User: How can a helical minibinder cover a hydrophobic patch while satisfying the charged residues around it? My target is the bacterial protein Lmo2690.

Target: MITNESIMDATLCMMAKHGIKGSTTRQLAEAAGINEATIFKKFKSKDNLIHMTLEVQFESMKAEINQFFDKDFESAKVFLRQASQFISDIYEKYRDFMVISVREMGSKDMEFIDPSIVEYLYERVNEKVKEMVPSKNSAQEADAISLILNSVILLIMVEKVRDDIYKRPPTITTTADSLADVLLKLLK

Starting binder: SAEEERKRLFAMLAELAEELKELMRALAKSGESAKDKMKDVGEKHRKVFEIFAELAKRDDVDDEVKAVYAIAGKLILRFSNGLINLSKQ

Predicted complex (target, then binder):
Amino acid sequence: MITNESIMDATLCMMAKHGIKGSTTRQLAEAAGINEATIFKKFKSKDNLIHMTLEVQFESMKAEINQFFDKDFESAKVFLRQASQFISDIYEKYRDFMVISVREMGSKDMEFIDPSIVEYLYERVNEKVKEMVPSKNSAQEADAISLILNSVILLIMVEKVRDDIYKRPPTITTTADSLADVLLKLLK
Amino acid sequence: SAEEERKRLFAMLAELAEELKELMRALAKSGESAKDKMKDVGEKHRKVFEIFAELAKRDDVDDEVKAVYAIAGKLILRFSNGLINLSKQ
């Protein structure tokens, strides 16, 4: 039995490969193993299928981001180590959606996603860093640590997307332990 | 002094944090129009790297702290180069 979820998964894959506008209804139907009539019956239009596919991915990924960042962490070091692993894990789970999100940033087809997933992650990191930096450090110091961490996260995500687009070996070699140590020592 | 330079560095990083946030919002709304801002933010990250590099060489900075500044500077430089490269696409 071909489910709505299976059709949306095939659609997501095609969008990651060819761009949001890069496939016809016929090509999407073929990728999903169905005919075009089934797309119209279940989703009413190609545009609605695309919209629902992106919406499901966004809401699912946002929920996992919330689950991670809503946790209480024993220390800033524990948070930084777990955050590095979380970024890697969530990229792998939402790989196609991340490729689309970076590649199609600013497109009209992505406008209903507000804030973007990258912007949302940035704000959650910023909030958590401000929560966990000791009060004896200035607000400027907390902002600086947040900038460095967010810059590294963005770099990792963009480089992973570029590695995927160009089908090349991973270029990122920074580990969670070295990053946590560096960031914590900047506050001293 | 090294402490005065550290304070200047952190002030620059805080200002750049706001600019990066504004860049991300601009990219989400219109990626094409944000390329010049992306390059500008990337170049400002390069200037931050230069301060990290200077701090890593100062006689009034402990060797362990110099190593921290050197590593942090490298990360900022990689990000700067990444943004500048993206701005060309």

Expert: This binder lays nonpolar side chains from helices 1 and 3 across target Leu147, Ile148, Leu154 and Leu155, with salt bridges around them. The structures and binding changes discussed here are all computed, not measured. Each round compares a replacement with the parent, the best design so far.

User: Should L75A be avoided?

Expert: Yes, predicted binding drops sharply. Binder Leu75, in helix 3, rests against target Val152. With alanine, no reliable bound arrangement emerges, possibly because a methyl group cannot reach that surface.

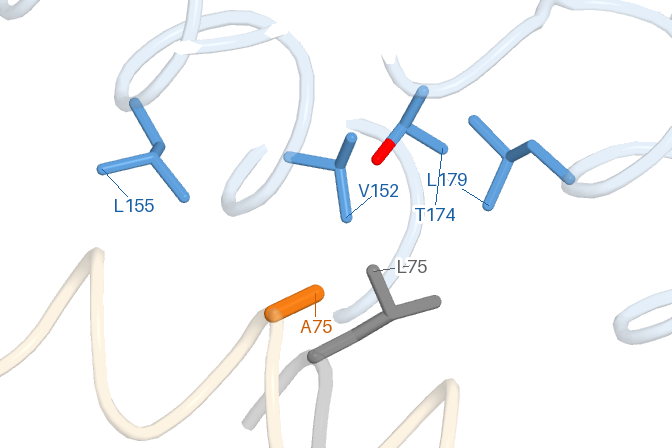
L75A near target Val152, Leu155 and Leu179, with the old side chain gray, the new one orange and target residues blue. Only one of the repeated predictions is pictured each time, with dashes for its possible hydrogen bonds; the text goes by what most predictions agree on, which may be fewer bonds.

User: Is K21Y an upgrade or a downgrade?

Expert: A large predicted downgrade. Binder Lys21, in helix 1, lies against target Tyr122 and forms a salt bridge with Glu123. Tyrosine lacks the positive charge, which may explain why the binder's placement becomes uncertain.

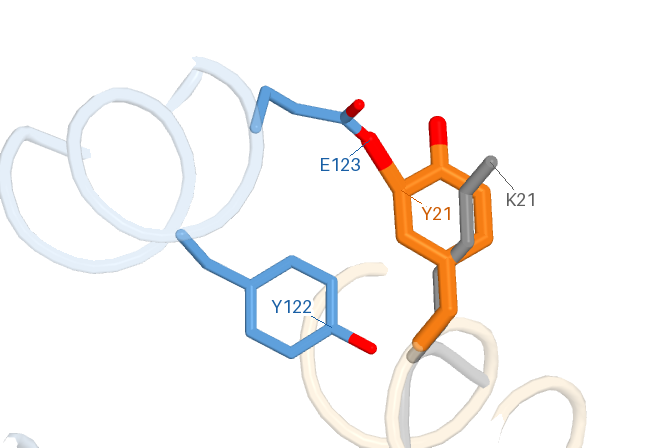
K21Y beside target Tyr122 and Glu123.

User: What's the verdict on H45L?

Expert: Unfavourable, with much weaker binding expected. Binder His45, in helix 2, only grazes target Leu147 and Ser151, yet leucine leaves no dependable complex. A polar group may matter near that serine, but such light contacts do not establish the cause.

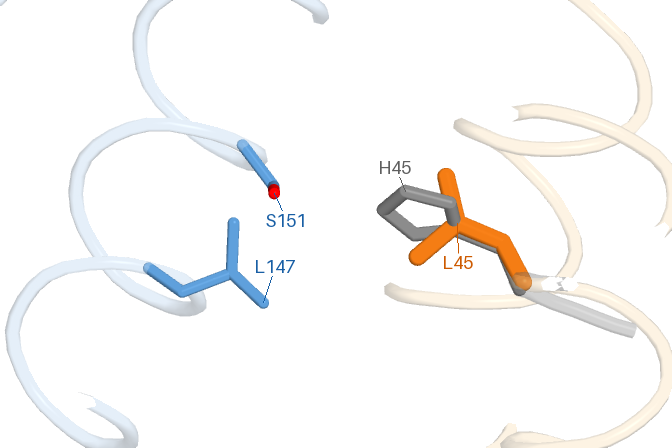
H45L with target Leu147 and Ser151.

User: If we swap in L75G, does the binder hold on any differently?

Expert: Yes, it is predicted to lose much of its hold, with no clear docking position. Glycine removes the side chain that meets target Val152 and can destabilize a helix. Since helix-friendly alanine also fares badly, lost packing is the likelier shared cause.

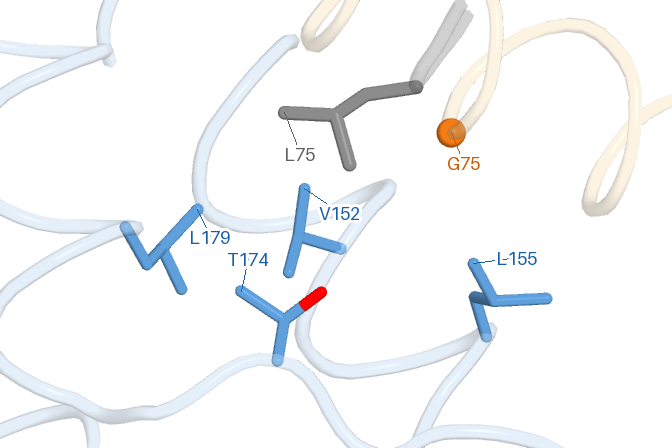
L75G near target Val152, Leu155 and Leu179.

User: I only have budget for variants that improve binding. Does L13W qualify?

Expert: It doesn't; modelled binding falls steeply. Binder Leu13, in helix 1, nestles among target Ala144, Leu147 and Ile148. The tryptophan variant cannot be placed reliably, suggesting that its rings are too large for this space.

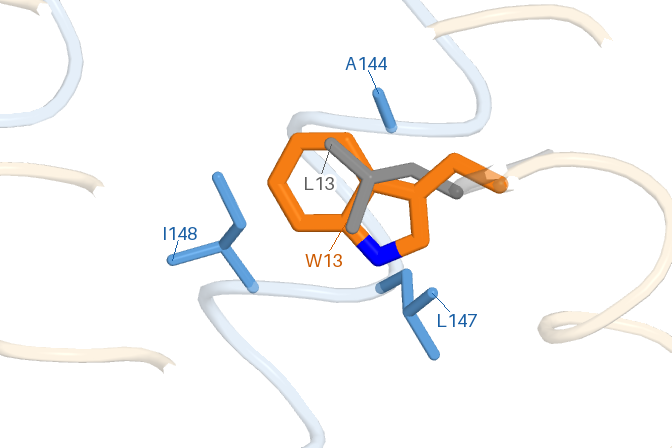
L13W among target Ala144, Leu147 and Ile148.

User: Does R6Y make this a weaker binder?

Expert: Yes, far weaker in the prediction. Binder Arg6, early in helix 1, pairs with target Glu141 and hydrogen-bonds to the backbone of Leu186. Neutral tyrosine probably cannot fill both roles, and the bound arrangement becomes doubtful.

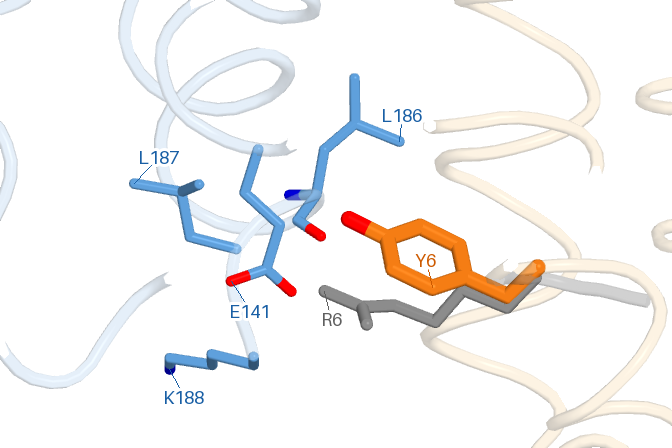
R6Y laid onto the parent's pose, near target Glu141 and Leu186.

User: Should I steer clear of A28S?

Expert: No, it boosts predicted binding. Binder Ala28, at the end of helix 1, only brushes target Met105, Gly106, Ser116 and Glu119. Serine adds a hydrogen bond to Ser116 with little extra bulk, which plausibly explains the gain. This variant becomes the parent.

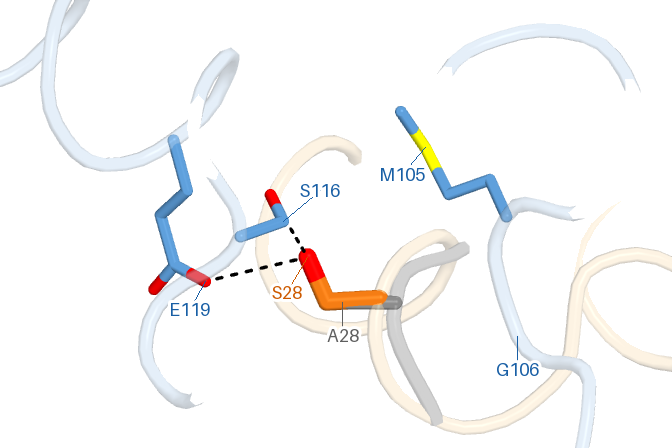
A28S with target Met105, Gly106, Ser116 and Glu119.

User: Is F10W a step up or down from that parent?

Expert: A long step down in computed binding. Binder Phe10, in helix 1, contacts target Glu141, Ala144 and Leu186, whereas tryptophan meets Gln140 and Ala144. Binder Arg6 loses its salt bridge and hydrogen bond, and binder Leu13 leaves target Ile148. The larger ring seems to shift the interface, and new contacts, including a salt bridge from binder Arg25 to target Glu123, do not compensate.

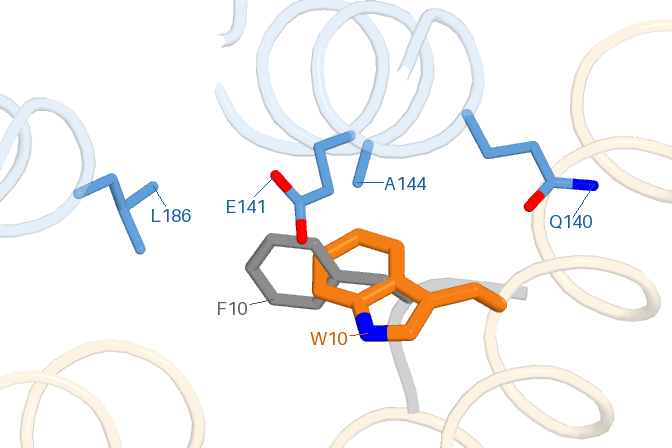
F10W beside target Gln140, Glu141, Ala144 and Leu186.

User: What's the verdict on F52Y?

Expert: Strongly unfavourable for predicted binding. Binder Phe52, in helix 2, lightly contacts target Ile148 and Leu186. Tyrosine yields no trustworthy complex, perhaps because its hydroxyl is costly to bury among nonpolar neighbours.

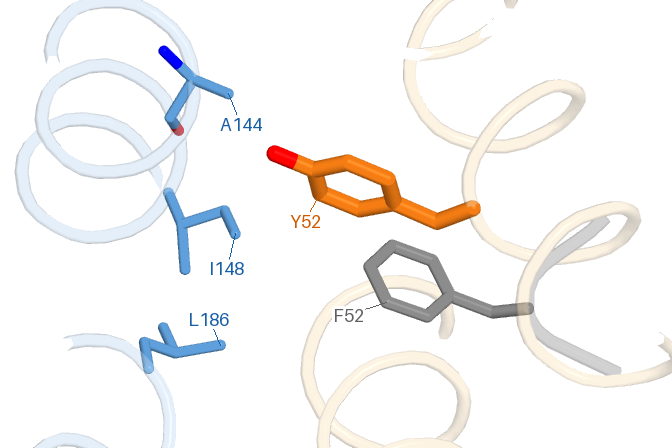
F52Y near target Ala144, Ile148 and Leu186.

User: Does swapping in L27F change the binder's hold?

Expert: Yes, the modelled hold weakens. At this helix 1 position, both residues lie against target Met105 and make a backbone hydrogen bond with Gly106. Binder Arg78 even gains a hydrogen bond to target Thr171, so the contacts do not explain the decline.

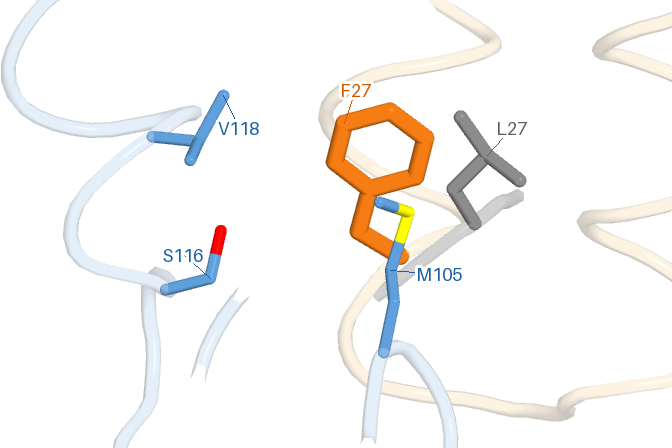
L27F with target Met105, Ser116 and Val118.

User: Does S28Q earn a place in my budget?

Expert: It doesn't; predicted binding goes down. Binder Ser28 hydrogen-bonds to target Ser116. Glutamine bonds to the target backbone at Ile113 and Ser116 and leans on Pro115, but the backbone bond between binder Leu27 and target Gly106 disappears. The longer side chain may disturb the fit against this loop.

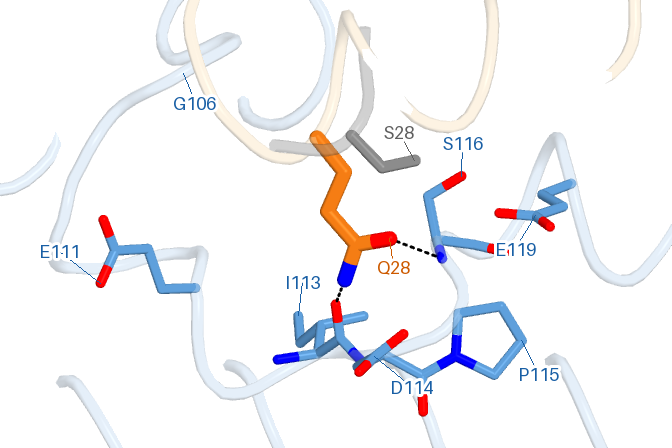
S28Q near target Gly106, Ile113, Pro115 and Ser116.

User: Would K29I weaken binding?

Expert: Yes, it is expected to weaken it greatly. In this parent, binder Lys29 sits in a loop and just skims target Gly106, as does isoleucine. The losses lie elsewhere: binder Arg6, Leu13 and Met24 give up contacts with target Leu186, Ile148 and Tyr122, respectively. The replacement may alter how helix 1 sits.

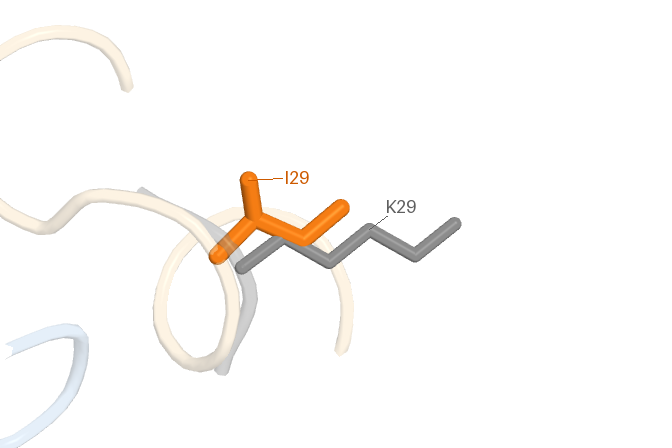
K29I, with no target residue close enough to be drawn.

User: Is A17K one to avoid?

Expert: No, it greatly boosts predicted binding. Binder Ala17, in helix 1, touches target Leu147 and hydrogen-bonds through its backbone to Tyr122. Lysine keeps both contacts, extends along target Asn126, Asp143 and Ser146, and forms a salt bridge with Asp143. A hydrocarbon stem with a charged tip seems well suited to the edge of the hydrophobic patch. Binder Ala14 also meets target Asp143, and binder Ile76 meets target Ile148. The parent now carries A28S and A17K.

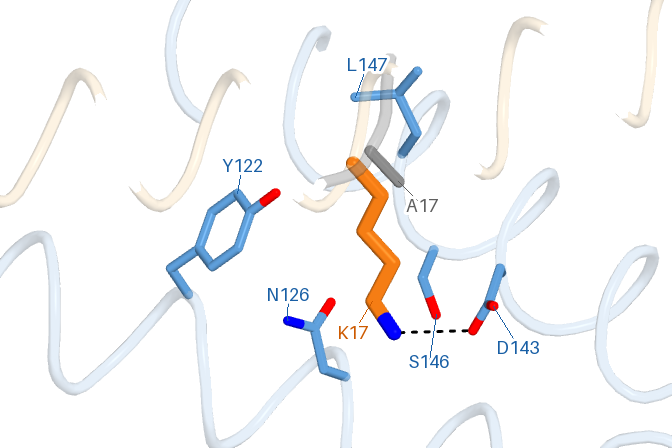
A17K among target Tyr122, Asn126, Asp143, Ser146 and Leu147.

User: Is M24F an upgrade or a downgrade?

Expert: A major downgrade in modelled binding. Binder Met24, in helix 1, fits against target Glu119, Tyr122 and Leu154. Phenylalanine keeps these and adds Val118, but binder Ser28 loses a hydrogen bond that it makes to target Glu119 in this parent. A rigid ring may fit less well than flexible methionine.

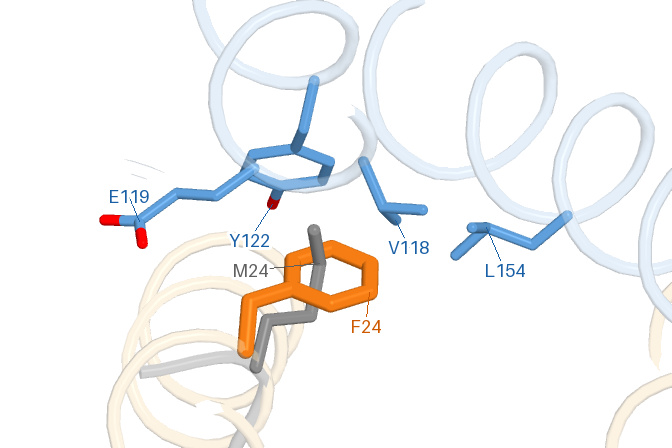
M24F with target Val118, Glu119, Tyr122 and Leu154.

User: And the verdict on A11Y?

Expert: Neutral; predicted binding is about the same. Either residue at this helix 1 position only grazes target Gln140, so the ring apparently adds little. Binder Arg78 loses a salt bridge to target Glu159 without evident cost. The parent stays.

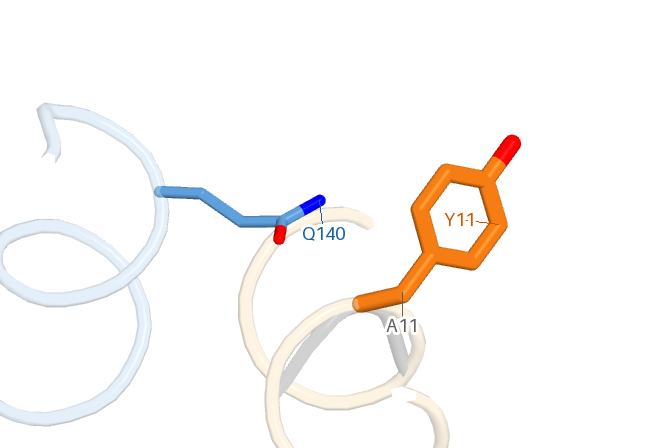
A11Y near target Gln140.

User: With F52R swapped in, does the binder hold on differently?

Expert: Yes, its computed hold is far poorer, with no convincing bound position. Arginine puts a charge where binder Phe52 brushes target Ile148 and Leu186. Together with the tyrosine round, this suggests that the position needs to stay nonpolar, perhaps for the binder's own fold.

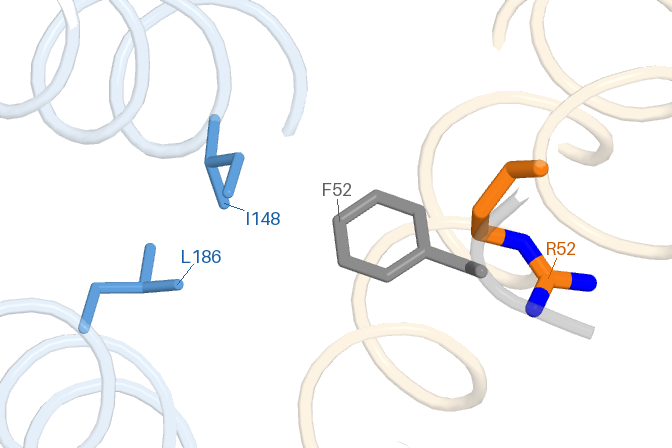
F52R beside target Ile148 and Leu186.

User: Does K21R qualify as an improvement worth paying for?

Expert: It doesn't; predicted binding is essentially flat, and the parent keeps lysine. Arginine preserves the packing against target Tyr122 and Glu123 and the salt bridge to the latter, although binder Ser28 loses its bond to target Glu119. Given the tyrosine result, positive charge appears to be what matters here.

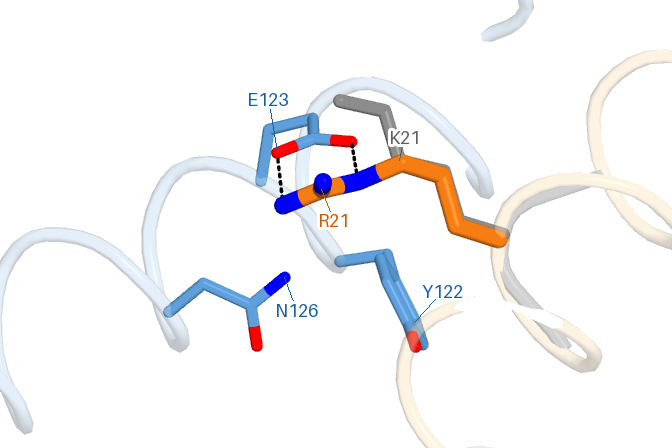
K21R with target Tyr122, Glu123 and Asn126.

User: Can you tell me whether G82L makes this a weaker binder?

Expert: Not weaker; it is predicted to be stronger. Binder Gly82, in helix 3, has no consistent target contact, while leucine reaches target Leu155 and Val158. Added hydrophobic packing, and perhaps a steadier helix, seem to outweigh the contacts lost between binder Ala14 and target Asp143 and between binder Arg78 and target Glu159. G82L is carried forward.

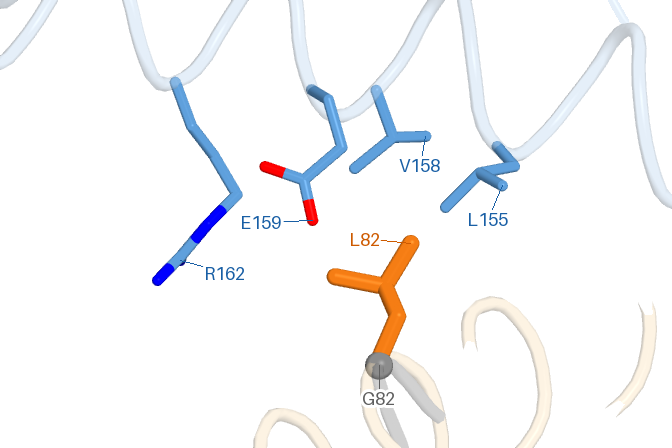
G82L near target Leu155, Val158, Glu159 and Arg162.

User: Which design ranks highest overall?

Expert: The one combining A17K, A28S and G82L. Its predicted binding is far better than that of the starting design, and its interface is modelled with confidence.

Final binder: SAEEERKRLFAMLAELKEELKELMRALSKSGESAKDKMKDVGEKHRKVFEIFAELAKRDDVDDEVKAVYAIAGKLILRFSNLLINLSKQ

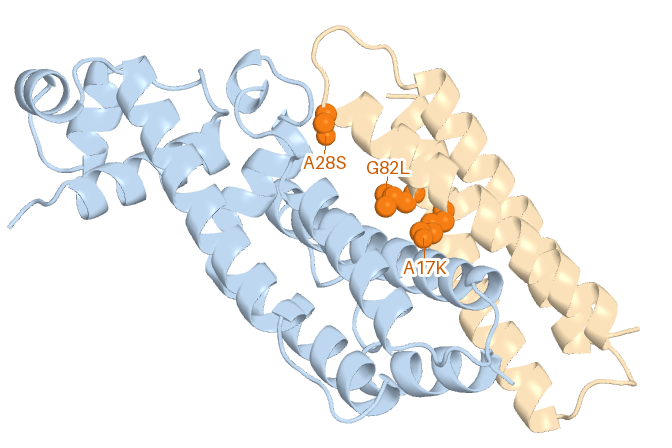
The final complex, with the target pale blue, the binder pale orange and the side chains from A17K, A28S and G82L as orange spheres.

User: What does this target want from a binder?

Expert: The predictions favour a closely fitted nonpolar centre. In the binder, Phe10, Leu13, Leu20 and Met24 of helix 1 join Leu75, Phe79 and Leu82 of helix 3 to cover the target helix from Ala144 to Val158.

Around that centre, they favour positive side chains at binder positions 6, 17 and 21, facing target Glu141, Asp143 and Glu123, respectively. Lysine and arginine serve about equally at 21. At binder position 28, they prefer a small hydrogen-bonding serine, near target Ser116, to either alanine or glutamine.

They disfavour bulkier aromatics at binder positions 10, 13, 24 and 27, trading the charge at 6 or 21 for tyrosine, and shortening Leu75. They also favour keeping binder Lys29, His45 and Phe52, where the replacements tried are costly even though the parent residues make only light contact with the target in those rounds.